# Fitting a nanobody to an RsmG methyltransferase

A tyrosine stands at the end of a β-strand in the RsmG family class I SAM-dependent methyltransferase of Mycoplasmopsis cynos, and its ring is the landmark of this site. Beside the strand lies a helical surface rich in aliphatic side chains.

Target sequence, possibly a single domain: MEKYSKKYELQRLCNENNWDFSLFQKYFDLIEEKNKVMNLTGFSGERLWEEGIFESLIFMLKITENQENKIILDIGAGAGFPSIPYALTRPRNKLVIYEPIQKRVNFLNLVVMNLI

Starting nanobody: QVQLQESGGGLVQAGGSLRLSCAASGRTFFIAAMGWFRQAPGKEREFVAAISSVGGITKYVDSVKGRFTISRDNSKNTVYLEMNSLKPEDTAVYYCGAALVDNPGRLGRLVPGYWGQGTQVTVSS

Predicted starting complex, target first:
């Protein structure tokens, strides 16, 4: 019987779309690490994969369908949901991320500099 | 990976003008907040001016207000610094910096993740 998880499903999507799953894993690991010392997200473990990362990616893919060359504005990104999971796929759209909390800005810039 | 390249520096007499450009290249999925910083010999790099990702929000250090203007052309991934009424104390290496996550409420405290190599501006008396 096939074992079901959203992490596994994301790996399949990466293979199908030629996305680098290791970038998603690194993003997950960085969230888990930094969440110990700051309040980035209420999600951890499997819920972080499913409700944080996977759901964000699916949402962004849906709203960007047939929206080529558009500028996407993400206000109050927090841990990077929904925009960072999408950015890891190296899309053609342009993205503006606004975040008012400086500690989260620092975290998000760390993510972007290292993974994107 | 984002690379920033400044141009437009040089030697100019006090009261003169220069226009600096900073071209961004590489993979630029994000529209960054951009800033200009300067470093005079023996001093720390200081903030000069910044412009938000969109909406044209700008911030300047007090010593350049009314003399310097920051602008951007997102279609060319380029930010500019128009410097007028230059003074000898404006002499410095000018650096372009980019932050891919924008906090427009704290634009004067921009912390760039990417930096250019710098361009020398020398203002003689």
């Amino acid at each position: 019987m096939e074992k079901y998880s959203k992490k596994y499903e994301l790996q399949r999507l990466c293979n199908e779309n030629n996305w680098d799953f290791s970038l998603f894993q690194k993003y997950f690991d960085l969230i888990e690490e930094k969440n110990k010392v700051m309040n980035l997200t209420g999600f951890s473990g499997e819920r972080l994969w499913e409700e944080g990362i996977f759901e964000s990616l699916i949402f962004m893919l849906k709203i960007t369908e047939n929206q080529e060359n558009k500028i996407i504005l993400d206000i109050g990104a927090g841990a990077g949901f929904p925009s960072i999971p999408y950015a890891l796929t190296r899309p053609r759209n342009k993205l503006v991320i606004y975040e008012p909390i400086q500690k989260r800005v620092n975290f998000l810039n760390l993510v972007v500099m290292n993974l994107i | 990976q984002v690379q920033l390249q400044e141009s437009g520096g040089g030697l100019v007499q006090a009261g003169g003008s220069l226009r600096l450009s900073c071209a961004a290249s590489g993979r630029t999925f994000f529209i960054a907040a951009m800033g200009w910083f300067r470093q005079a010999p023996g001093k720390e790099r200081e903030f000069v001016a910044a412009i938000s990702s969109v909406g044209g929000i700008t911030k300047y250090v007090d010593s350049v207000k009314g003399r310097f203007t920051i602008s951007r052309d997102n279609s060319k991934n380029t930010v500019y610094l128009e410097m007028n009424s230059l003074k000898p104390e404006d002499t410095a290496v000018y650096y372009c910096g980019a932050a891919l996550v924008d906090n427009p409420g704290r634009l004067g405290r921009l912390v760039p993740g990417y930096w250019g190599q710098g361009t020398q501006v020398t203002v003689s008396s």

Residues are numbered sequentially along each chain, not by an antibody scheme. All structures and outcomes here were computed, and no affinity was measured.

In the starting model, the binder's CDR1 and CDR3 loops made backbone hydrogen bonds along the target strand leading to Tyr98, while CDR2 rested against it. Each variant was built on and compared with the reference, the best design up to that point.

## Variant 1: F29L/F30N/G113P

The binder's Phe29 touched target Ala87, Pro91 and Leu95, Phe30 lay among target Ala87, Leu95, Ile97, Val112 and Ile116, and Gly113 grazed target Met113. With these swaps, binding was expected to decrease. No reliable pose emerged. Polar asparagine in such greasy surroundings is a plausible cause, but it was not tested alone.

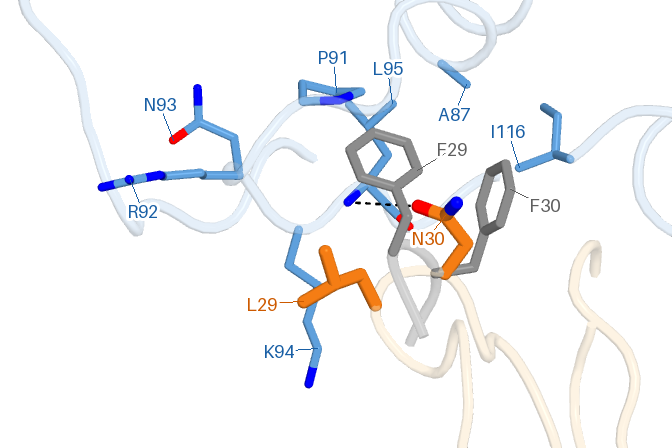
F29L/F30N near target Ala87, Pro91, Leu95 and Ile116, with old side chains gray, new ones orange and target residues blue. These views use one predicted model apiece and draw its polar contacts as dashes; the text follows the consensus of the predictions, so the two can differ.

## Variant 2: R27E

Arg27 in the binder's CDR1 sat close to another positive charge, target Arg90. R27E impaired predicted binding, and the complex could not be modelled with confidence. Reversing the charge might have replaced repulsion with attraction, so the contacts do not explain this result.

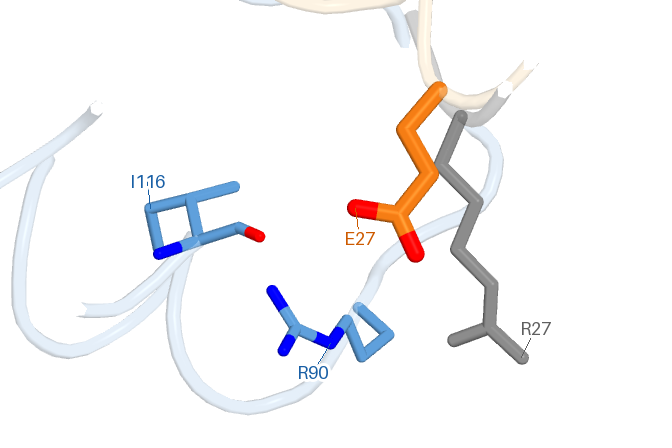
R27E beside target Arg90 and Ile116.

## Variant 3: S53D

Ser53 in the binder's CDR2 rested against target Val96. The S53D variant was predicted to bind worse and had no dependable pose. A carboxylate is costly to strip of water, and a valine neighbor probably offered nothing in return.

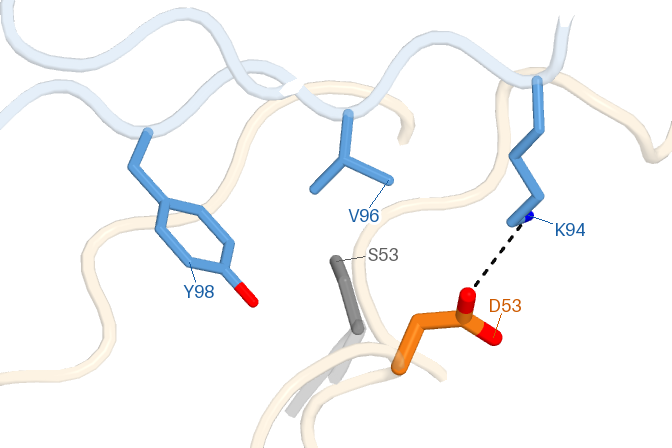
S53D near target Lys94, Val96 and Tyr98.

## Variant 4: V101I/D102V/P104G

The binder's Val101 nestled among target Ile97, Val105, Leu108 and Asn109. Asp102 made backbone hydrogen bonds with target Ile97 and Glu99 and, like Pro104, touched target Tyr98. Once these swaps were introduced, the nanobody became a weaker binder in the prediction, with no trustworthy pose. Crowding by isoleucine or loosening by glycine could have contributed, but the swaps were not separated here.

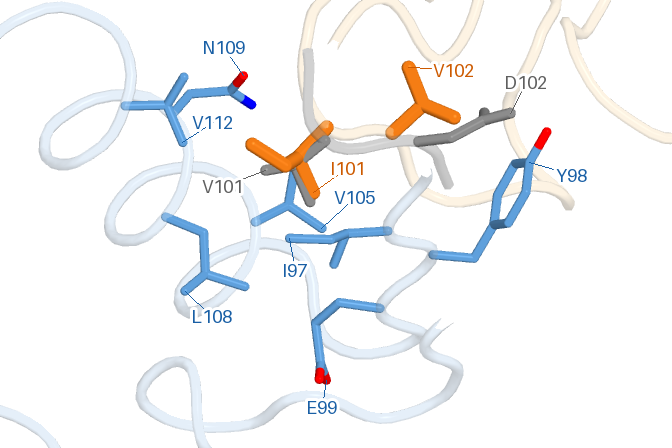
V101I/D102V near target Ile97, Tyr98, Val105 and Leu108.

## Variant 5: D102V

Here only the binder's Asp102, beside the target's Tyr98 ring, was replaced. Binding was expected to increase, and D102V became the reference.

Val102 kept the ring contact and the backbone bond to target Glu99, though not that to Ile97. Binder Ala32 reached target Tyr98, while CDR1 lost some other contacts. Valine favors an extended backbone and carries no charge to bury, which probably suited this strand edge. The result also implicated V101I, P104G or their combination with valine in the previous setback.

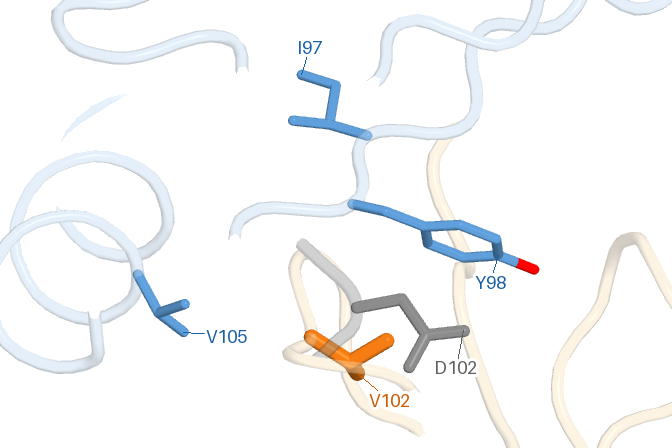
D102V beside target Ile97, Tyr98 and Val105.

## Variant 6: A32F/L100M/V102Y

The binder's Ala32 and Val102 both touched target Tyr98, and Leu100 lay against target Val112 and Met113. These swaps impaired modelled binding. Phe32 found no lasting partner, Met100 kept only Val112, and Tyr102 retained valine's contacts. Binder Val54 lost its hold on Tyr98, suggesting that the added rings crowded this area, though no single swap can be blamed.

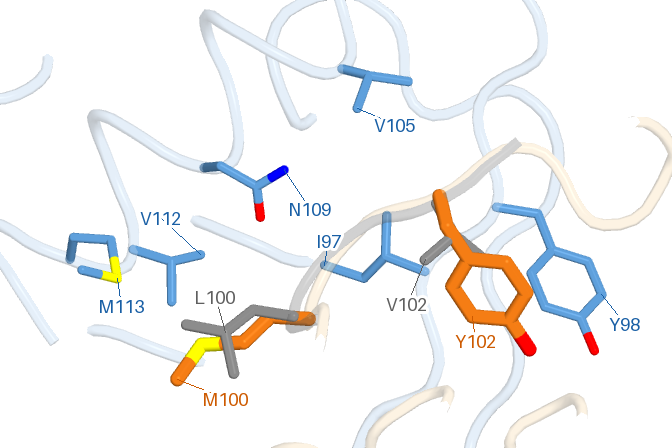
V102Y/L100M near target Tyr98, Val105, Val112 and Met113.

## Variant 7: R27S/F29M/L100V

In the reference, binder Arg27 hydrogen-bonded to the backbone of target Ile116, Phe29 paired with the backbone of target Leu95, and Leu100 touched target Val112 and Met113. This variant was predicted to bind about the same and was not kept. Ser27 lost contact, Met29 reached target Pro91, and Val100 exchanged Met113 for target Asn109. Gains and losses may have cancelled.

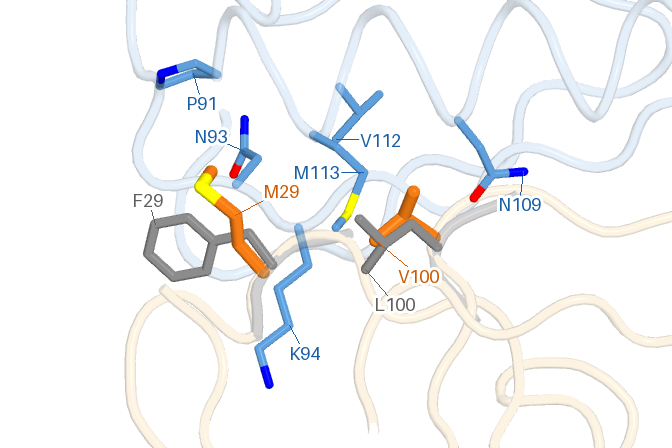
F29M/L100V near target Pro91, Asn109, Val112 and Met113.

## Variant 8: R27P/V54L/N103E

Besides Arg27, near target Arg90 and Ile116, this variant altered binder Val54, which touched target Val96 and Tyr98, and binder Asn103, which hydrogen-bonded to the backbone of target Pro100. The nanobody became a far weaker binder in the prediction, without a credible pose. Glutamate cannot donate asparagine's hydrogen bond and would bring negative charge near target Glu99, one possible explanation among several.

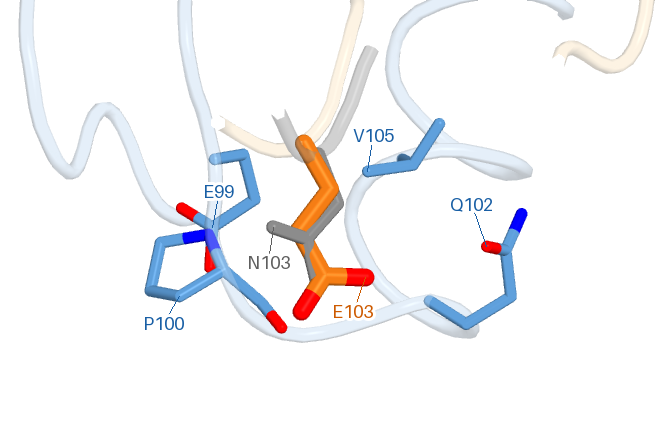
N103E near target Glu99, Pro100 and Gln102.

## Variant 9: F29Y/I31L/S52P

The binder's Phe29 held the backbone of target Leu95, while Ile31 brushed target Lys94 and Val96, and Ser52 brushed target Tyr98. Binding was expected to stay level, and the reference stood. Tyr29 kept the backbone bond and leaned on Lys94, while Leu31 and Pro52 remained marginal. Little that mattered seems to have changed.

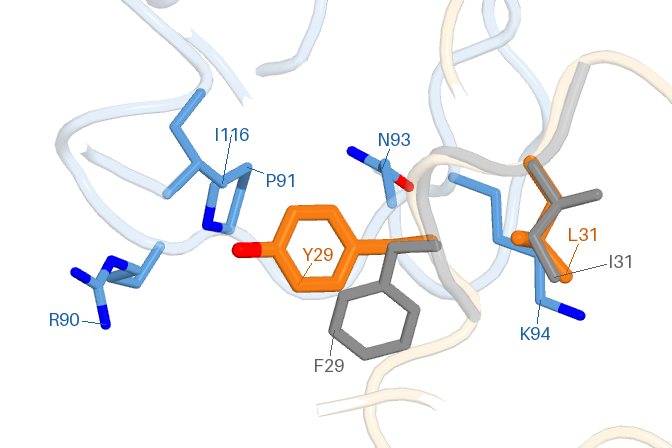
F29Y/I31L near target Arg90, Pro91 and Lys94.

## Variant 10: F29M

The binder's Phe29, whose steady contact was its backbone bond to target Leu95, was now swapped alone. F29M did not move predicted binding and was set aside. Met29 preserved the bond and lay against target Lys94, apparently gaining little there.

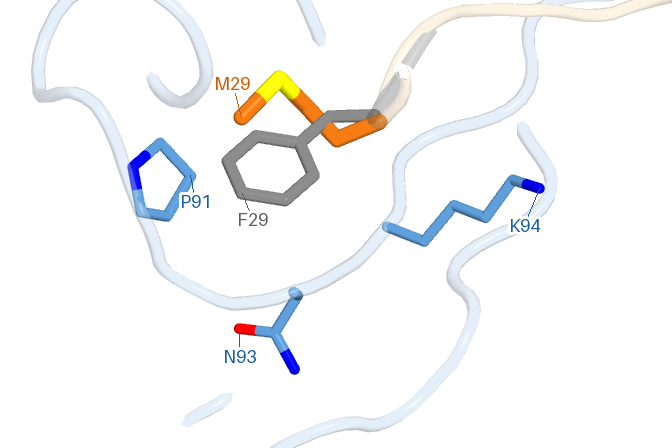
F29M near target Pro91, Asn93 and Lys94.

## Variant 11: P104H

Pro104 in the binder's CDR3 lay against target Tyr98. The P104H variant was predicted to bind far worse, and its placement on the target was uncertain. Proline both sits well on aromatic rings and restrains a loop, and histidine probably could not fill both roles.

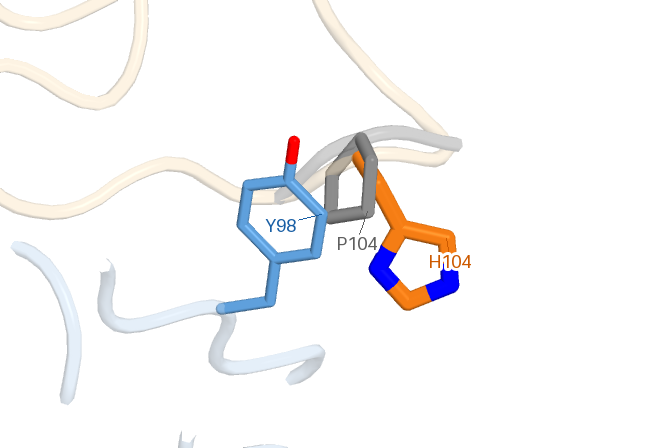
P104H beside target Tyr98.

## Variant 12: V54I

The binder's Val54 touched target Val96 and Tyr98, with a backbone hydrogen bond to the latter. Once V54I was introduced, the nanobody became a weaker binder in the model. Ile54 kept these contacts and reached target Leu73, but binder Phe30 lost target Val112 and binder Leu100 lost target Met113. The extra carbon may have nudged the nanobody away from the helix.

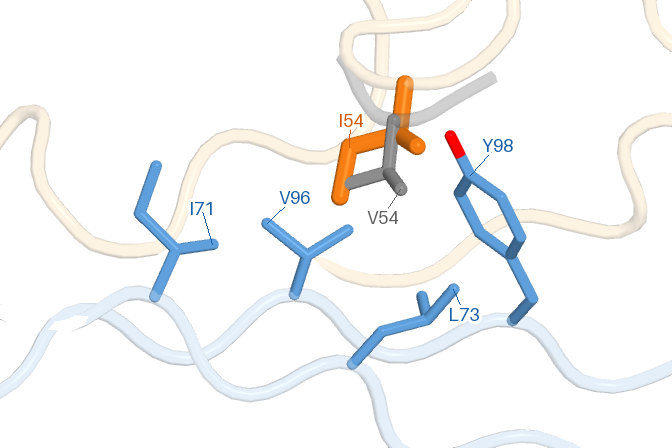
V54I near target Leu73, Val96 and Tyr98.

## Variant 13: T28D/S52A/Y114N

The binder's Thr28 and Ser52 lightly touched target Lys94 and Tyr98, respectively, and Tyr114 rested on target Met113. Binding was expected to stay level, so the reference was retained. Asp28 and Asn114 made no persistent contacts, Ala52 remained marginal, and binder Phe30 regained target Ile97. The lost peripheral contacts were probably worth little.

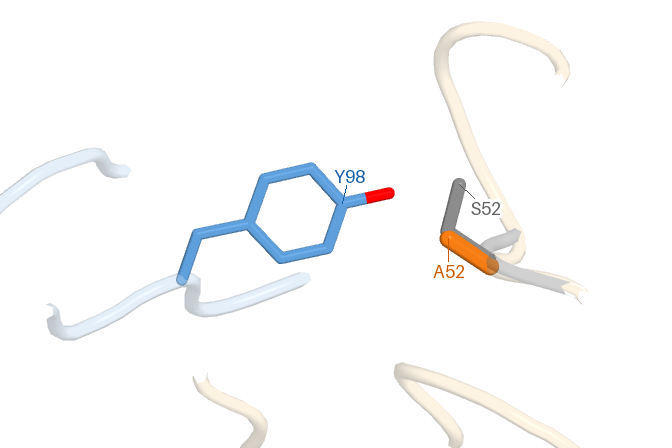
S52A beside target Tyr98.

## Variant 14: L100P

The binder's Leu100 spanned Val112 and Met113 on the target helix. L100P improved predicted binding and joined D102V in the reference. Pro100 of the binder touched only Val112, so added contact cannot explain the gain. Its ring may instead have held CDR3 in a suitable shape.

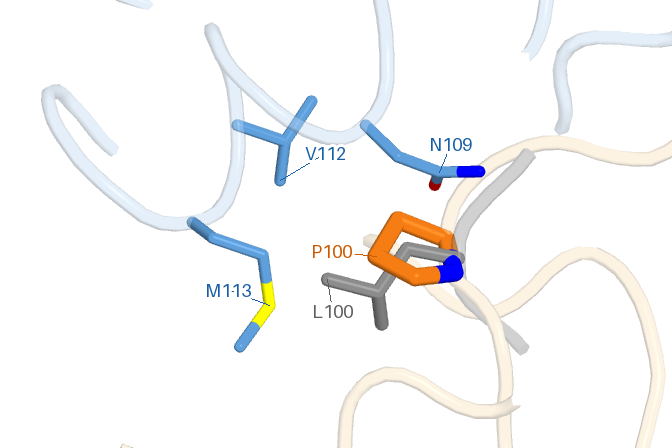
L100P near target Asn109, Val112 and Met113.

## Variant 15: F30Y/P100R/P104I

Binder Phe30 occupied the hydrophobic patch between target strand and helices, while binder Pro100 and Pro104 touched target Val112 and Tyr98, respectively. This variant was predicted to bind far worse. The pose shifted, and Tyr30 lost target Ile97 and Val112, although Arg100 and Ile104 kept their partners. An ill-placed hydroxyl, the loss of both prolines, or both could have been responsible.

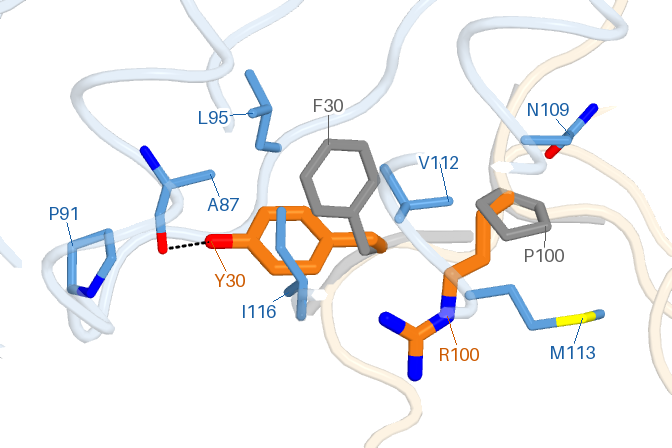
F30Y/P100R near target Ala87, Leu95, Val112 and Ile116.

## Variant 16: R27P

The binder's Arg27 lay against target Arg90 and hydrogen-bonded to the backbone of target Ile116. With R27P, the nanobody was predicted to be neither a tighter nor a weaker binder, and arginine stayed. Pro27 only skimmed Ile116, while binder Phe29 reached target Ala87 and Pro91. Arginine thus seemed dispensable. The result also cast suspicion on V54L or N103E in variant 8, although that reference differed.

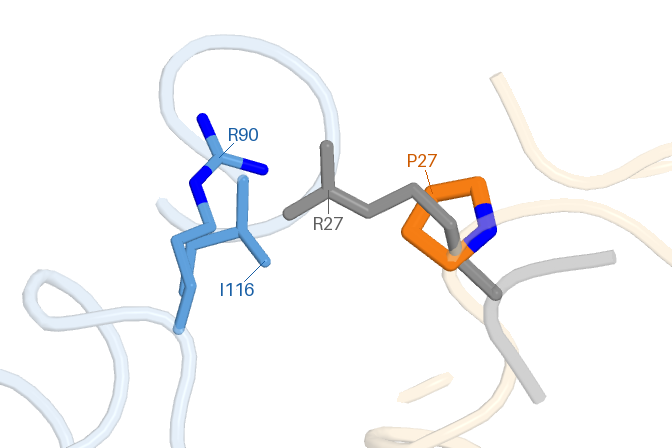
R27P beside target Arg90 and Ile116.

## Variant 17: F29M

In the reference containing L100P, binder Phe29 leaned on target Lys94 and paired with the backbone of target Leu95. With F29M, binding was expected to increase, and the swap was carried forward.

Met29 kept the backbone bond and settled among target Ala87, Arg90, Pro91, Leu95 and Ile116. Binder Thr28 also hydrogen-bonded to Lys94. The flexible side chain apparently fitted a hollow that it had missed in variant 10. Since L100P was the only difference between those designs, a CDR3 swap seems to have changed what suited CDR1.

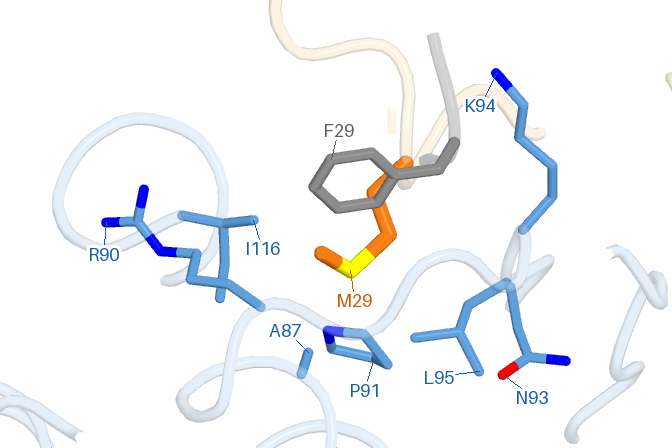
F29M among target Ala87, Arg90, Pro91, Leu95 and Ile116.

## Variant 18: A99Y/G108E/L110Q

In the binder's CDR3, Ala99 grazed target Asn109, while Gly108 and Leu110 had no regular target contact. Together, the swaps improved predicted binding, and this variant became the reference. Tyr99 and Glu108 had no steady target partner, Gln110 brushed target Gln102 and Val105, and binder Pro100 reached target Met113. These small changes hardly explain the gain. An effect on loop shape is possible, but no swap can be credited individually.

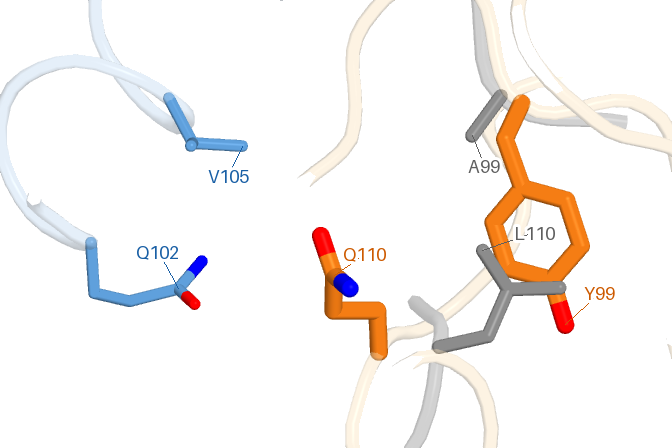
L110Q/A99Y near target Gln102 and Val105.

## The resulting design

The best design overall carried F29M/A99Y/L100P/D102V/G108E/L110Q. It was predicted to bind far better than the starting nanobody, and its interface was modelled with confidence.

Final sequence: QVQLQESGGGLVQAGGSLRLSCAASGRTMFIAAMGWFRQAPGKEREFVAAISSVGGITKYVDSVKGRFTISRDNSKNTVYLEMNSLKPEDTAVYYCGAYPVVNPGRLERQVPGYWGQGTQVTVSS

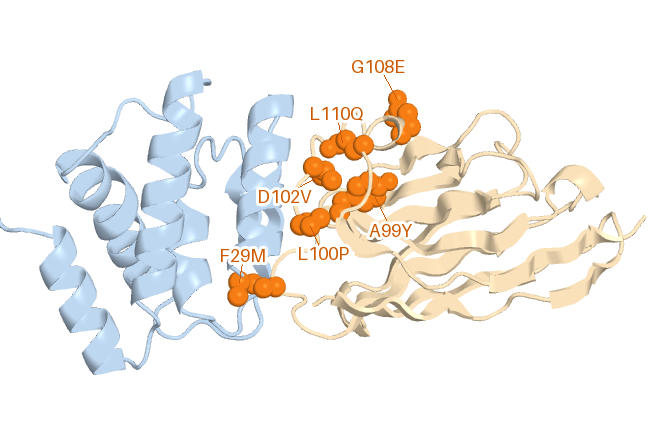
The final complex, with the target pale blue, the binder pale orange and side chains that differ from the start as orange spheres.

## What this target wants

The predictions favor a binder that pairs with the target strand through its backbone, with positions 29, 54 and 102 bonding to target Leu95, Tyr98 and Ile97/Glu99, respectively. Around the Tyr98 ring they favor compact, nonpolar side chains: binder Val54, Val102 and Pro104, with Ala32 alongside.

Between target strand and helices, the models favor hydrophobic anchors in binder Phe30 and Val101, although neither was varied alone. Asn103, also never varied alone, supplies a hydrogen bond to the target backbone. Proline is favored at binder position 100, and with it in place, methionine at 29. The trio Tyr99, Glu108 and Gln110 is supported only as a set, while positions 28, 52 and 114 appear tolerant.

The predictions argue against glutamate at binder position 27, aspartate at 53 or 102, extra bulk at 54 and replacement of Pro104. More tentatively, they disfavor polar groups at 30 and additional aromatic rings crowded around the target's Tyr98.